# Reading changes to a minibinder, one candidate at a time

The target is 1D-myo-inositol 2-acetamido-2-deoxy-alpha-D-glucopyranoside deacetylase, a bacterial enzyme.

Target sequence: MLERSIIISAHPDDEVLWFSSILDKVDGVVVCFLDCKSKSVWGPGRKRSLSDYPLRNISCLEIDESETFNGADWKNPVITKIGLEISNKNVSDKKYQENYVKLREGLRSKLMGCYNVFTHNPWGEYGHEDHIQIYRVVKELQTEIKFNLWFTNYCSNRSVNLMLRYISGFDSEYVTLKTNKILASSIKNLYLKNRCWTWYDDWEWFNEESFMEDKSSQERFHAYGHIFPLNLIKVEY

Starting binder sequence: MSESEKLIEILIKVLEALQDYRNNGGDPEELAKKLKKIADEIDDEEVKKKLNEFLKEGGNPFNHKAVYSLISFMMKKILKLKQ

The two are predicted to dock like this:
Amino acid sequence: MLERSIIISAHPDDEVLWFSSILDKVDGVVVCFLDCKSKSVWGPGRKRSLSDYPLRNISCLEIDESETFNGADWKNPVITKIGLEISNKNVSDKKYQENYVKLREGLRSKLMGCYNVFTHNPWGEYGHEDHIQIYRVVKELQTEIKFNLWFTNYCSNRSVNLMLRYISGFDSEYVTLKTNKILASSIKNLYLKNRCWTWYDDWEWFNEESFMEDKSSQERFHAYGHIFPLNLIKVEY
Amino acid sequence: MSESEKLIEILIKVLEALQDYRNNGGDPEELAKKLKKIADEIDDEEVKKKLNEFLKEGGNPFNHKAVYSLISFMMKKILKLKQ
């Protein structure tokens, strides 16, 4: 199994959407966010789902989500220390800024003693500002704590533009694993029962997913013509 | 539409075609036809040439070296245009 390994994921459902291949193989799963103040049903539903979760090693930091989805300029994304610049004038970035500190404080103890950390990719899978923030927090903590960092292979038409800035790392080491569709379906039904499944009802998991090691944890080697496999998802924004 | 935006659309089409074949299987000749239609949409002569070279070598999505050469070339070209 994946000894001394942990998943760091953003919202309840992200752990099963993007990490189902390793979800039952890691020592721990951390979900960072719980409540969404603008969606009163989600917080309680997520708490019930995590309480009834079919795996023992899940925990939650109970941080309010930032509510900044779609807040960045995805045509011309601006990377900042804390994630992406939130440029939409109708979207407050106050929680997004506060969450950076809360995430750093809450994740530090979770990452101590881990050998392999699996988290969101730097372009946020389908382009979610909170996913990018989590990657950046974990990356910052890697400067203080020794672990190998791995990120997911999901992307979308929105996130490809930002993903291209990371192309120099695509010759890094990666692993490809079968998604756990039976477990994932069971967990999806748990979230649906509790009215907090926020993804597509007709979502079908890919047959495989991949995790690539972030190069800052190892010396680079020349690729031998492999490309990090990508799971391109279609999302309506 | 900018030159880089056009190439991003092309990149997405190529990735979708290769992904659909990898995940669902299918007829290699149908994949090659799809990639050739995509090549005909490319205005950038160097990118068009690179995709046609991939097709000339068999268009095999399991030839990792050939796929890497094609995709990395397209990505680097797009990145340069955005600078």

Every structure and every binding effect below is a computed estimate, and only experiments could confirm it.

1. What happens when a polar side chain and a greasy one are both swapped, as in Q19V and I78W? In the starting design, the first parent, binder Gln19 on helix 1 lies against target Phe206 and Leu232 and hydrogen-bonds to the backbone of Leu232. Binder Ile78 on helix 4 rests on target Leu164. The pair is expected to reduce affinity greatly, so the parent stays. The model settles on no reliable placement, so there are no new contacts to read. Valine cannot make glutamine's side-chain hydrogen bond, which may contribute, though bulky Trp78 could matter as much.

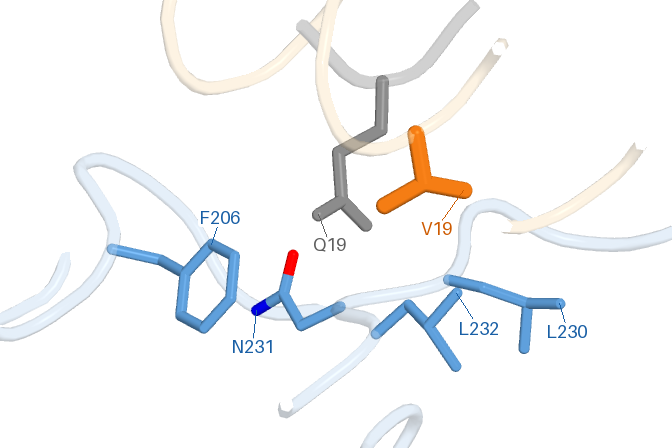
Q19V, with the old side chain gray, the new one orange and the target's Phe206, Leu230, Asn231 and Leu232 blue. The close-ups each come from a single predicted structure, whose polar contacts are dashed; the text counts only contacts that most of the models share.

2. Could helix 1 use more grease and helix 4 less? This candidate combines E16L with L79G. Binder Glu16 sits against target Leu232, while binder Leu79 only grazes target Leu164. Together the changes are expected to reduce affinity, and the parent is kept. Leu16 still covers Leu232, and neighboring Leu15 now joins it, but Gly79 has no steady contact with the target. Since glycine has no side chain to offer and tends to loosen helices, L79G is the likelier burden, though the pair doesn't prove it.

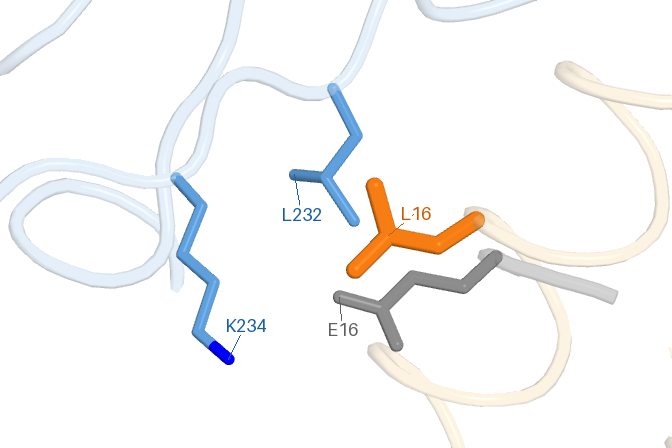
E16L beside the target's Leu232 and Lys234.

3. If valine is a poor stand-in for Gln19, would a small polar residue do better? Here Q19S comes with I78M. The parent's Gln19 still has its contacts with target Phe206 and Leu232 and its hydrogen bond to the Leu232 backbone, and Ile78 still rests on Leu164. This candidate is expected to reduce affinity, and the parent stands. Met78 keeps Leu164, but Ser19 merely skims Phe206, Leu230, Asn231 and Leu232. New hydrogen bonds from binder Arg22 to target Asn231, and from Asn23 to target Asn207, don't make up the difference. Serine is probably too short here.

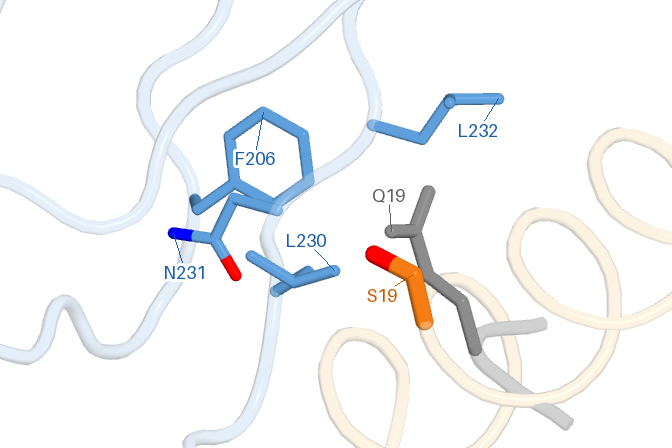
Q19S beside the target's Phe206, Leu230, Asn231 and Leu232.

4. What if E16L returns with a different partner, L15I? In the parent, binder Leu15 brushes target Leu230 and binder Glu16 lies against target Leu232, both from helix 1. This candidate is expected to enhance affinity, and it becomes the new parent, carrying Ile15 and Leu16 forward. Both residues now pack against Leu232, as does binder Ile12, while Met75 on helix 4 reaches target Met163. Replacing a charge with a greasy side chain beside a leucine plausibly helps, but the two changes aren't separated.

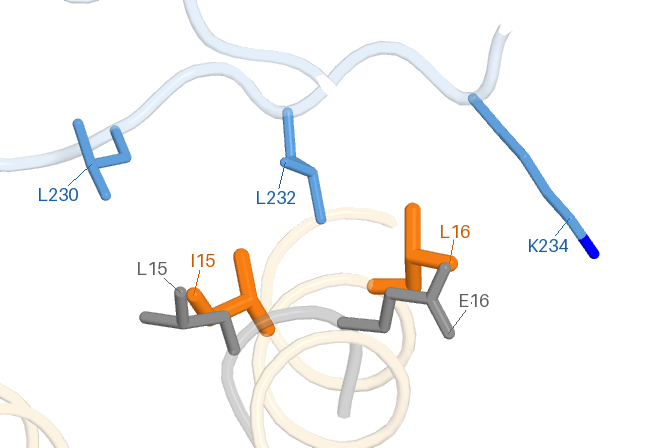
L15I and E16L beside the target's Leu230, Leu232 and Lys234.

5. How much can be altered at once? Consider L16A, R22Y and Y68E. In the parent, Leu16 covers target Leu232, Arg22 forms a salt bridge with target Glu208, and Tyr68 on helix 4 packs against target Ile227 and Pro229. Affinity is expected to fall greatly, and the parent remains. No trustworthy placement emerges, so the new contacts are unknown. The candidate gives up grease, a charge pair and an aromatic ring together, and any of these losses could be responsible.

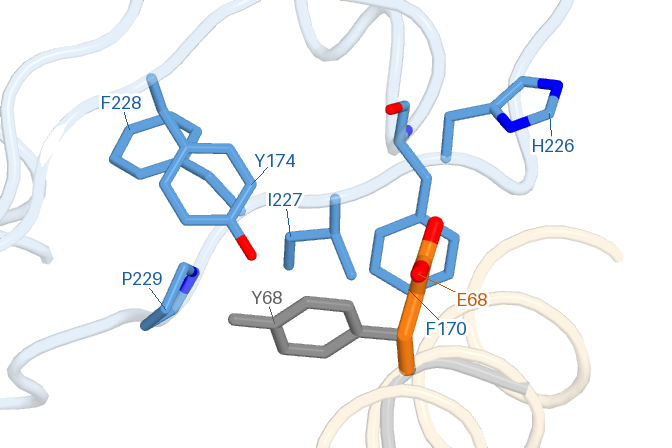
Y68E laid onto the parent's pose, beside the target's Phe170, Tyr174, His226, Ile227, Phe228 and Pro229.

6. Would lysines be welcome among the greasy positions? L11K, I15V and L79K put them to use on both helices. The parent's Leu11 just touches target Val160, Ile15 packs on target Leu232, and Leu79 packs on target Leu164. The prediction is a large loss of affinity, leaving the parent in place. Again the binder finds no dependable position. Two positive charges placed near nonpolar target side chains are a reasonable suspect, although their effects can't be told apart from each other or from I15V.

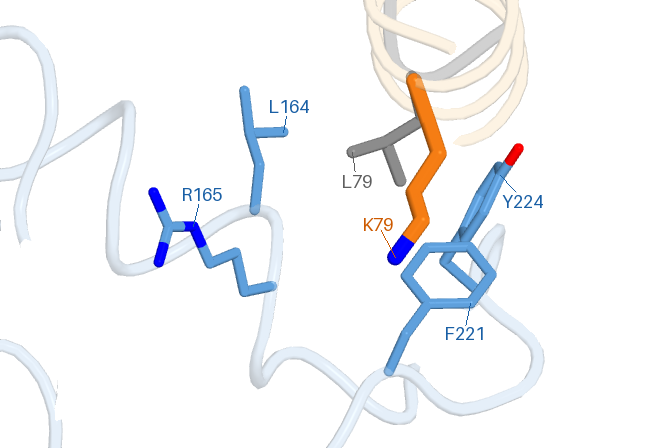
L79K laid onto the parent's pose, beside the target's Leu164, Arg165, Phe221 and Tyr224.

7. Can helix 1 take an acid while helix 4 gives up a ring? The changes are I8E and Y68V. Binder Ile8 makes light contact with target Val160 and Asn161, and Tyr68 covers target Ile227 and Pro229. This candidate is expected to reduce affinity greatly, so the parent carries on. The binder shifts: Glu8 lies against Leu164, Val68 moves to Tyr224 and Gly225, and Ile12 trades Leu232 for Val160. Met75 also loses Met163. A charge against leucine and a smaller side chain at 68 both look unfavorable, and they arrive together.

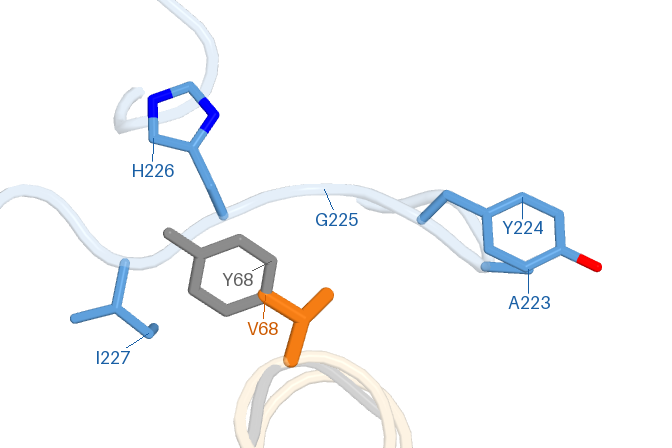
Y68V, with the parent binder laid onto the new pose, beside the target's Ala223, Tyr224, Gly225, His226 and Ile227.

8. What if position 19 keeps its amide but becomes shorter? Q19N comes here with L11A and L79F. The parent's Gln19 contacts target Phe206 and Leu232 and bonds to the Leu232 backbone, Leu11 lightly touches Val160, and Leu79 packs on Leu164. A much weaker interaction is predicted, and the parent is retained. With no credible placement, the contacts can't say which change is to blame. Ala11 offers less greasy surface and Phe79 is bulkier, so Asn19 shouldn't be judged from this candidate alone.

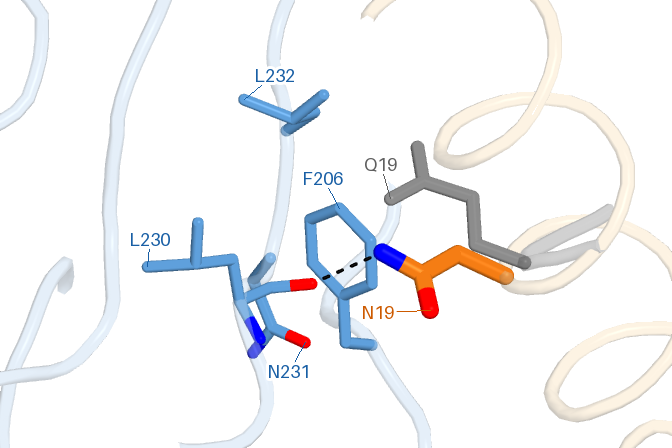
Q19N beside the target's Phe206, Leu230, Asn231 and Leu232.

9. Does a long, greasy residue suit position 19, with a longer amide at 23? The changes are Q19M and N23Q, both on helix 1. Gln19 has the contacts just described, and Asn23 skims target Phe206 and Asn207. Affinity is expected to drop greatly, and the parent holds. The binder moves, with Met19 now against Leu232, Ile233 and Lys234 and Gln23 without steady contact. Ile12 loses both Asn157 and Leu232. Methionine can't replace the lost side-chain hydrogen bond, which may be part of the cost.

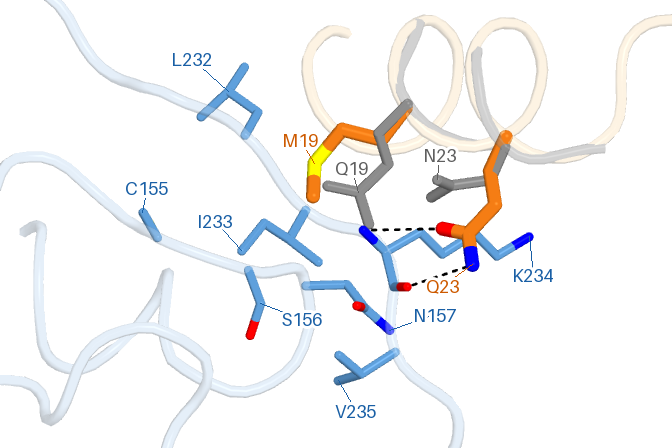
Q19M and N23Q, with the parent binder laid onto the new pose, beside the target's Cys155, Ser156, Asn157, Leu232, Ile233, Lys234 and Val235.

10. What do two new acids do, one on each helix? N23D replaces an asparagine that skims target Phe206 and Asn207, while K80E replaces a lysine that barely meets target Tyr224. The candidate is expected to enhance affinity and becomes the parent, bringing Asp23 and Glu80 with it. The pose shifts, the backbone of Asp23 hydrogen-bonds to Asn207, and Arg22 bonds to Asn231 and the Leu230 backbone. Met75 gives up Met163 and Ile227, and Glu80 has no steady contact. The added polar bonds may explain the predicted gain, but the share owed to each change is unknown.

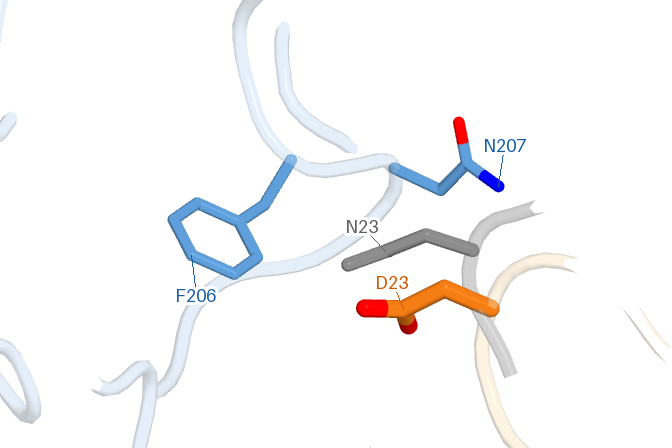
N23D beside the target's Phe206 and Asn207.

11. Is a residue that only grazes the target safe to trim? L11A shortens one that lightly touches target Val160 and Leu164, and K76R alters a helix 4 lysine that barely meets target Ile167. Together they are expected to reduce affinity greatly, so the parent is unchanged. Neither new residue keeps a steady contact, and the pose shifts. Ile12 loses Val160 and Met75 loses Phe170. Since K76R preserves the positive charge, the missing bulk at 11 seems the likelier problem, though it isn't isolated.

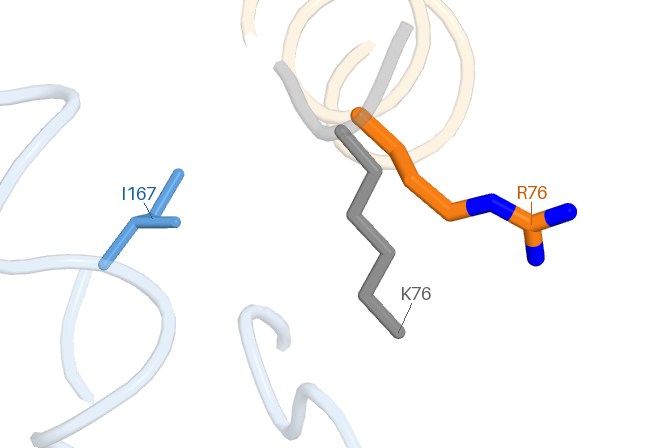
K76R beside the target's Ile167.

12. And if L11A is paired with a change away from the interface? F62Y modifies a loop residue with no steady target contact, while Leu11 still grazes Val160 and Leu164. Once more, a large loss of affinity is expected, and the parent persists. The model offers no firm placement, so contacts can't explain the result. Less greasy bulk at position 11 is again a plausible cause, but Tyr62 could also contribute by affecting the binder itself.

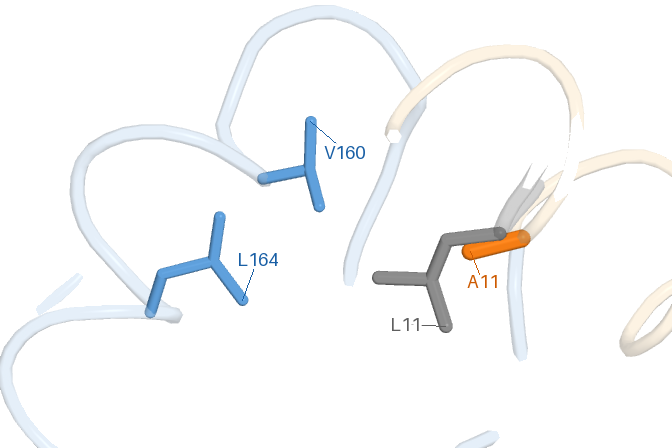
L11A beside the target's Val160 and Leu164.

13. How does helix 4 respond to V67E and M75V? Val67 packs on target Ile227, and Met75 spans target Leu164, Ile167 and Phe170. These changes are expected to reduce affinity greatly, and the parent stays. Glu67 hardly touches Ile227, Val75 keeps Leu164 and Ile167 but not Phe170, and Leu79 lets go of Leu164. A charge facing isoleucine and a shorter side chain at 75 both fit the predicted loss, without showing which weighs more.

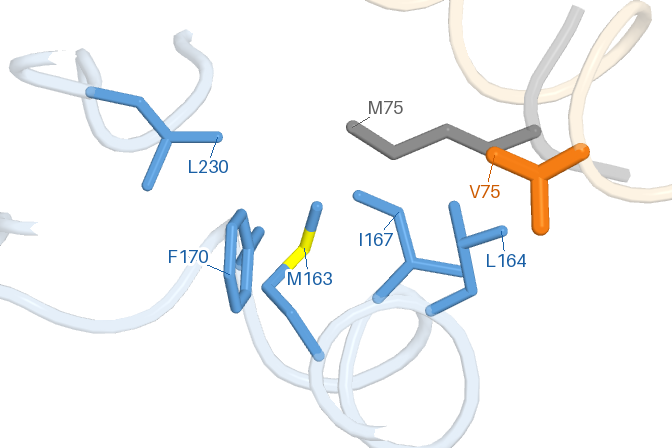
M75V beside the target's Met163, Leu164, Ile167, Phe170 and Leu230.

14. Does Q19N deserve another look in different company? Now it joins S72G and K76E. Gln19 contacts Phe206 and Leu232 and bonds to the Leu232 backbone; Ser72 has no steady contact, and Lys76 only brushes Ile167. The trio is expected to enhance affinity, so this becomes the parent, with Asn19, Gly72 and Glu76. Asn19 packs on Phe206, and its side chain hydrogen-bonds to the backbone of both Leu230 and Leu232. Arg22 packs on Glu208, and Asp23's side chain bonds to the Asn207 backbone. The shorter amide appears to suit this spot, though credit remains shared.

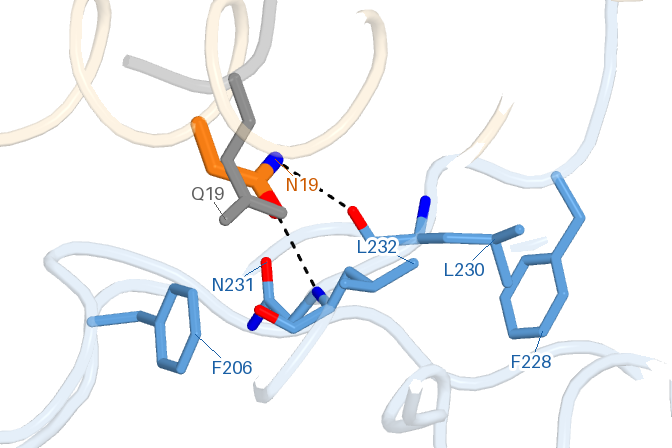
Q19N beside the target's Phe206, Phe228, Leu230, Asn231 and Leu232.

15. Can changes that never meet the target matter? F62N sits in a loop and K77R on helix 4, and neither original residue has a steady target contact. The candidate is expected to enhance affinity, and it takes over as the parent with Asn62 and Arg77. Yet the new residues don't touch the target either. The contacts simply don't explain this predicted gain; an effect on the binder's own fold is possible but unproven.

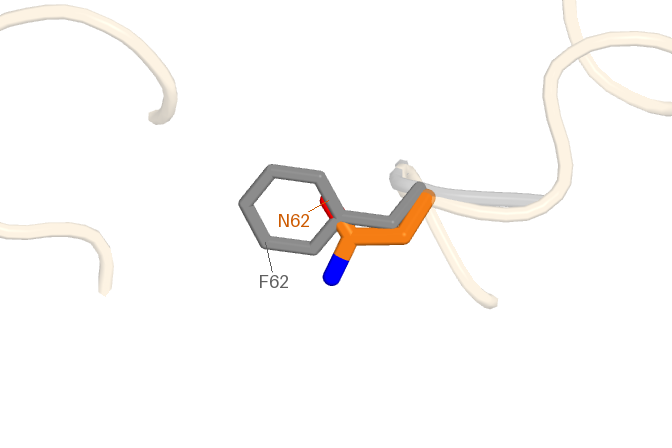
F62N, with no target residue close enough to be drawn.

16. Would aromatic rings strengthen helix 1? L11Y enlarges the residue that grazes Val160 and Leu164. D23F replaces an aspartate that packs on Phe206 and Asn207 and hydrogen-bonds to Asn207 through both its backbone and its side chain. Affinity is expected to decline greatly, and the parent is kept. No reliable placement appears. Phenylalanine can't supply the acid's side-chain hydrogen bond, a likely cost, but Tyr11 may be equally troublesome.

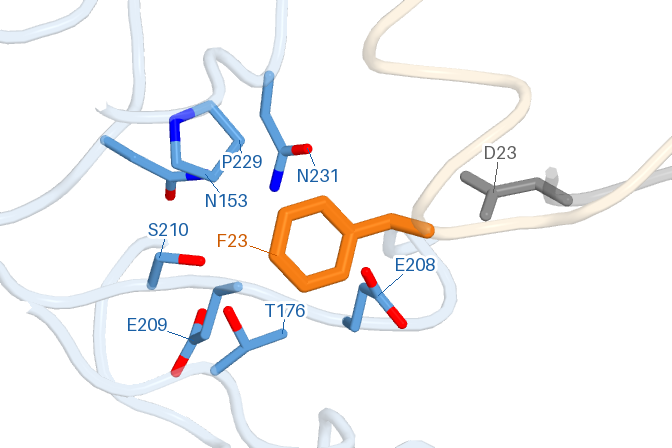
D23F laid onto the parent's pose, beside the target's Asn153, Thr176, Glu208, Glu209, Ser210, Pro229 and Asn231.

17. How finely tuned are the greasy contacts? I12V and I15V each trim a little from helix 1. Ile12 packs on target Asn157 and Leu232, and Ile15 on Leu232. Affinity is expected to stay about the same, so the parent isn't replaced. Both valines keep those contacts. Ile78 gains Leu164, while Ile8 loses Val160 and Met75 loses Met163. Valine is only slightly smaller than isoleucine and just as nonpolar, which probably explains the tolerance.

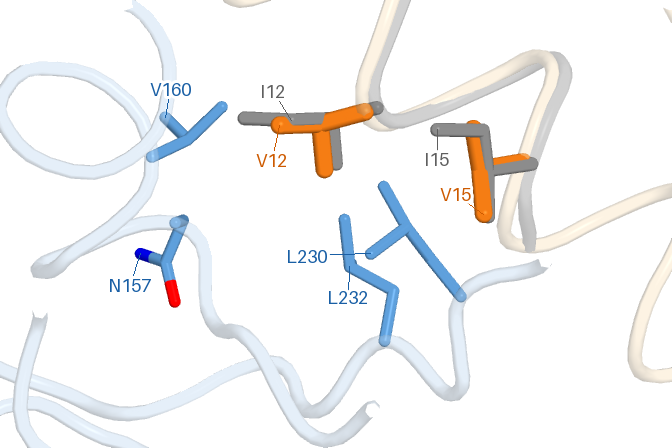
I12V and I15V beside the target's Asn157, Val160, Leu230 and Leu232.

18. Can a larger ring at position 8 offset a missing one at 68? In I8W and Y68M, Ile8 packs on Val160 and Leu164, while Tyr68 packs on His226 and Ile227 and hydrogen-bonds to target Tyr174. The pair is expected to reduce affinity greatly, and the parent remains. The new placement can't be trusted. Methionine lacks tyrosine's hydroxyl and ring, so the lost hydrogen bond is a plausible factor, alongside the extra bulk of Trp8.

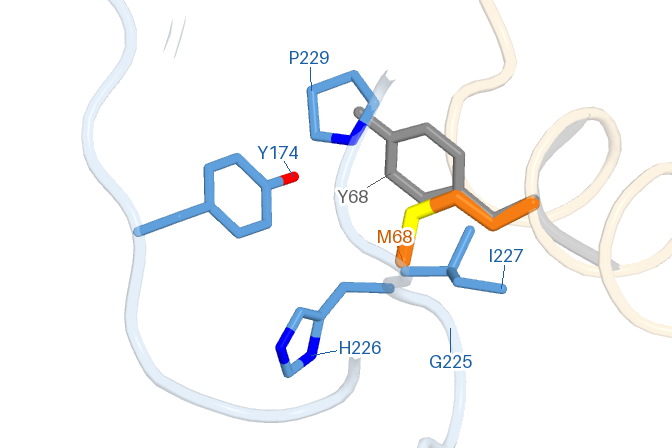
Y68M laid onto the parent's pose, beside the target's Tyr174, Gly225, His226, Ile227 and Pro229.

The best design is therefore the candidate from paragraph 15, expected to bind far more strongly than the start. It carries L15I, E16L, Q19N, N23D, F62N, S72G, K76E, K77R and K80E.

Final binder sequence: MSESEKLIEILIKVILALNDYRDNGGDPEELAKKLKKIADEIDDEEVKKKLNEFLKEGGNPNNHKAVYSLIGFMMERILELKQ

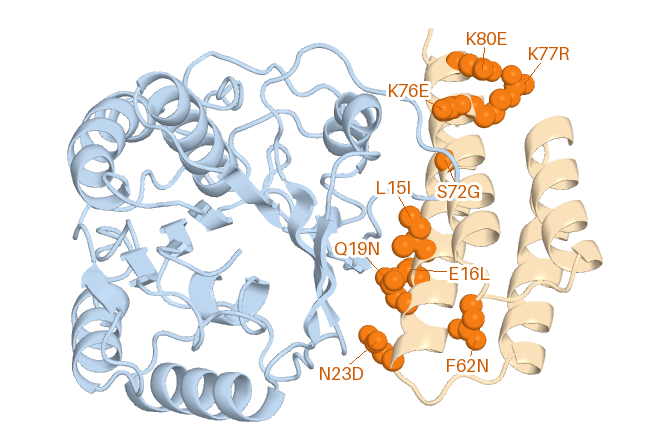
The whole final complex, with the target pale blue, the binder pale orange and the side chains that differ from the start shown as orange spheres.

What does this target want from a binder? The predictions favor a greasy stripe on helix 1: Ile8 against Val160 and Leu164, then Ile12, Ile15 and Leu16 around Leu232. Valine looks tolerated at 12 and 15 when those are the only changes. Leucine at 11 touches little, yet every candidate that replaces it is predicted to do far worse, always with other changes present.

Beyond that stripe, helix 1 needs polar precision. Position 19 favors an amide that reaches the target's backbone; valine, serine and methionine all appear in candidates predicted to be weaker, and asparagine succeeds only in the right company. Arg22 suits Glu208 and Asn231, and Asp23 suits Asn207.

On helix 4, Tyr68 serves His226, Ile227 and Tyr174, while Met75 and Leu79 cover the greasy patch around Leu164 and Ile167. Lys82 adds a hydrogen bond to Asn161, though no candidate tests it. Replacements at 68, 75 and 79 appear only in candidates predicted to be weaker, never alone, so their individual costs remain uncertain.

The predictions advise against placing charges on the greasy patches, trimming their larger side chains, or trading the polar end of helix 1 for grease. They also leave a caution: changes outside the interface can matter for reasons that contacts don't reveal.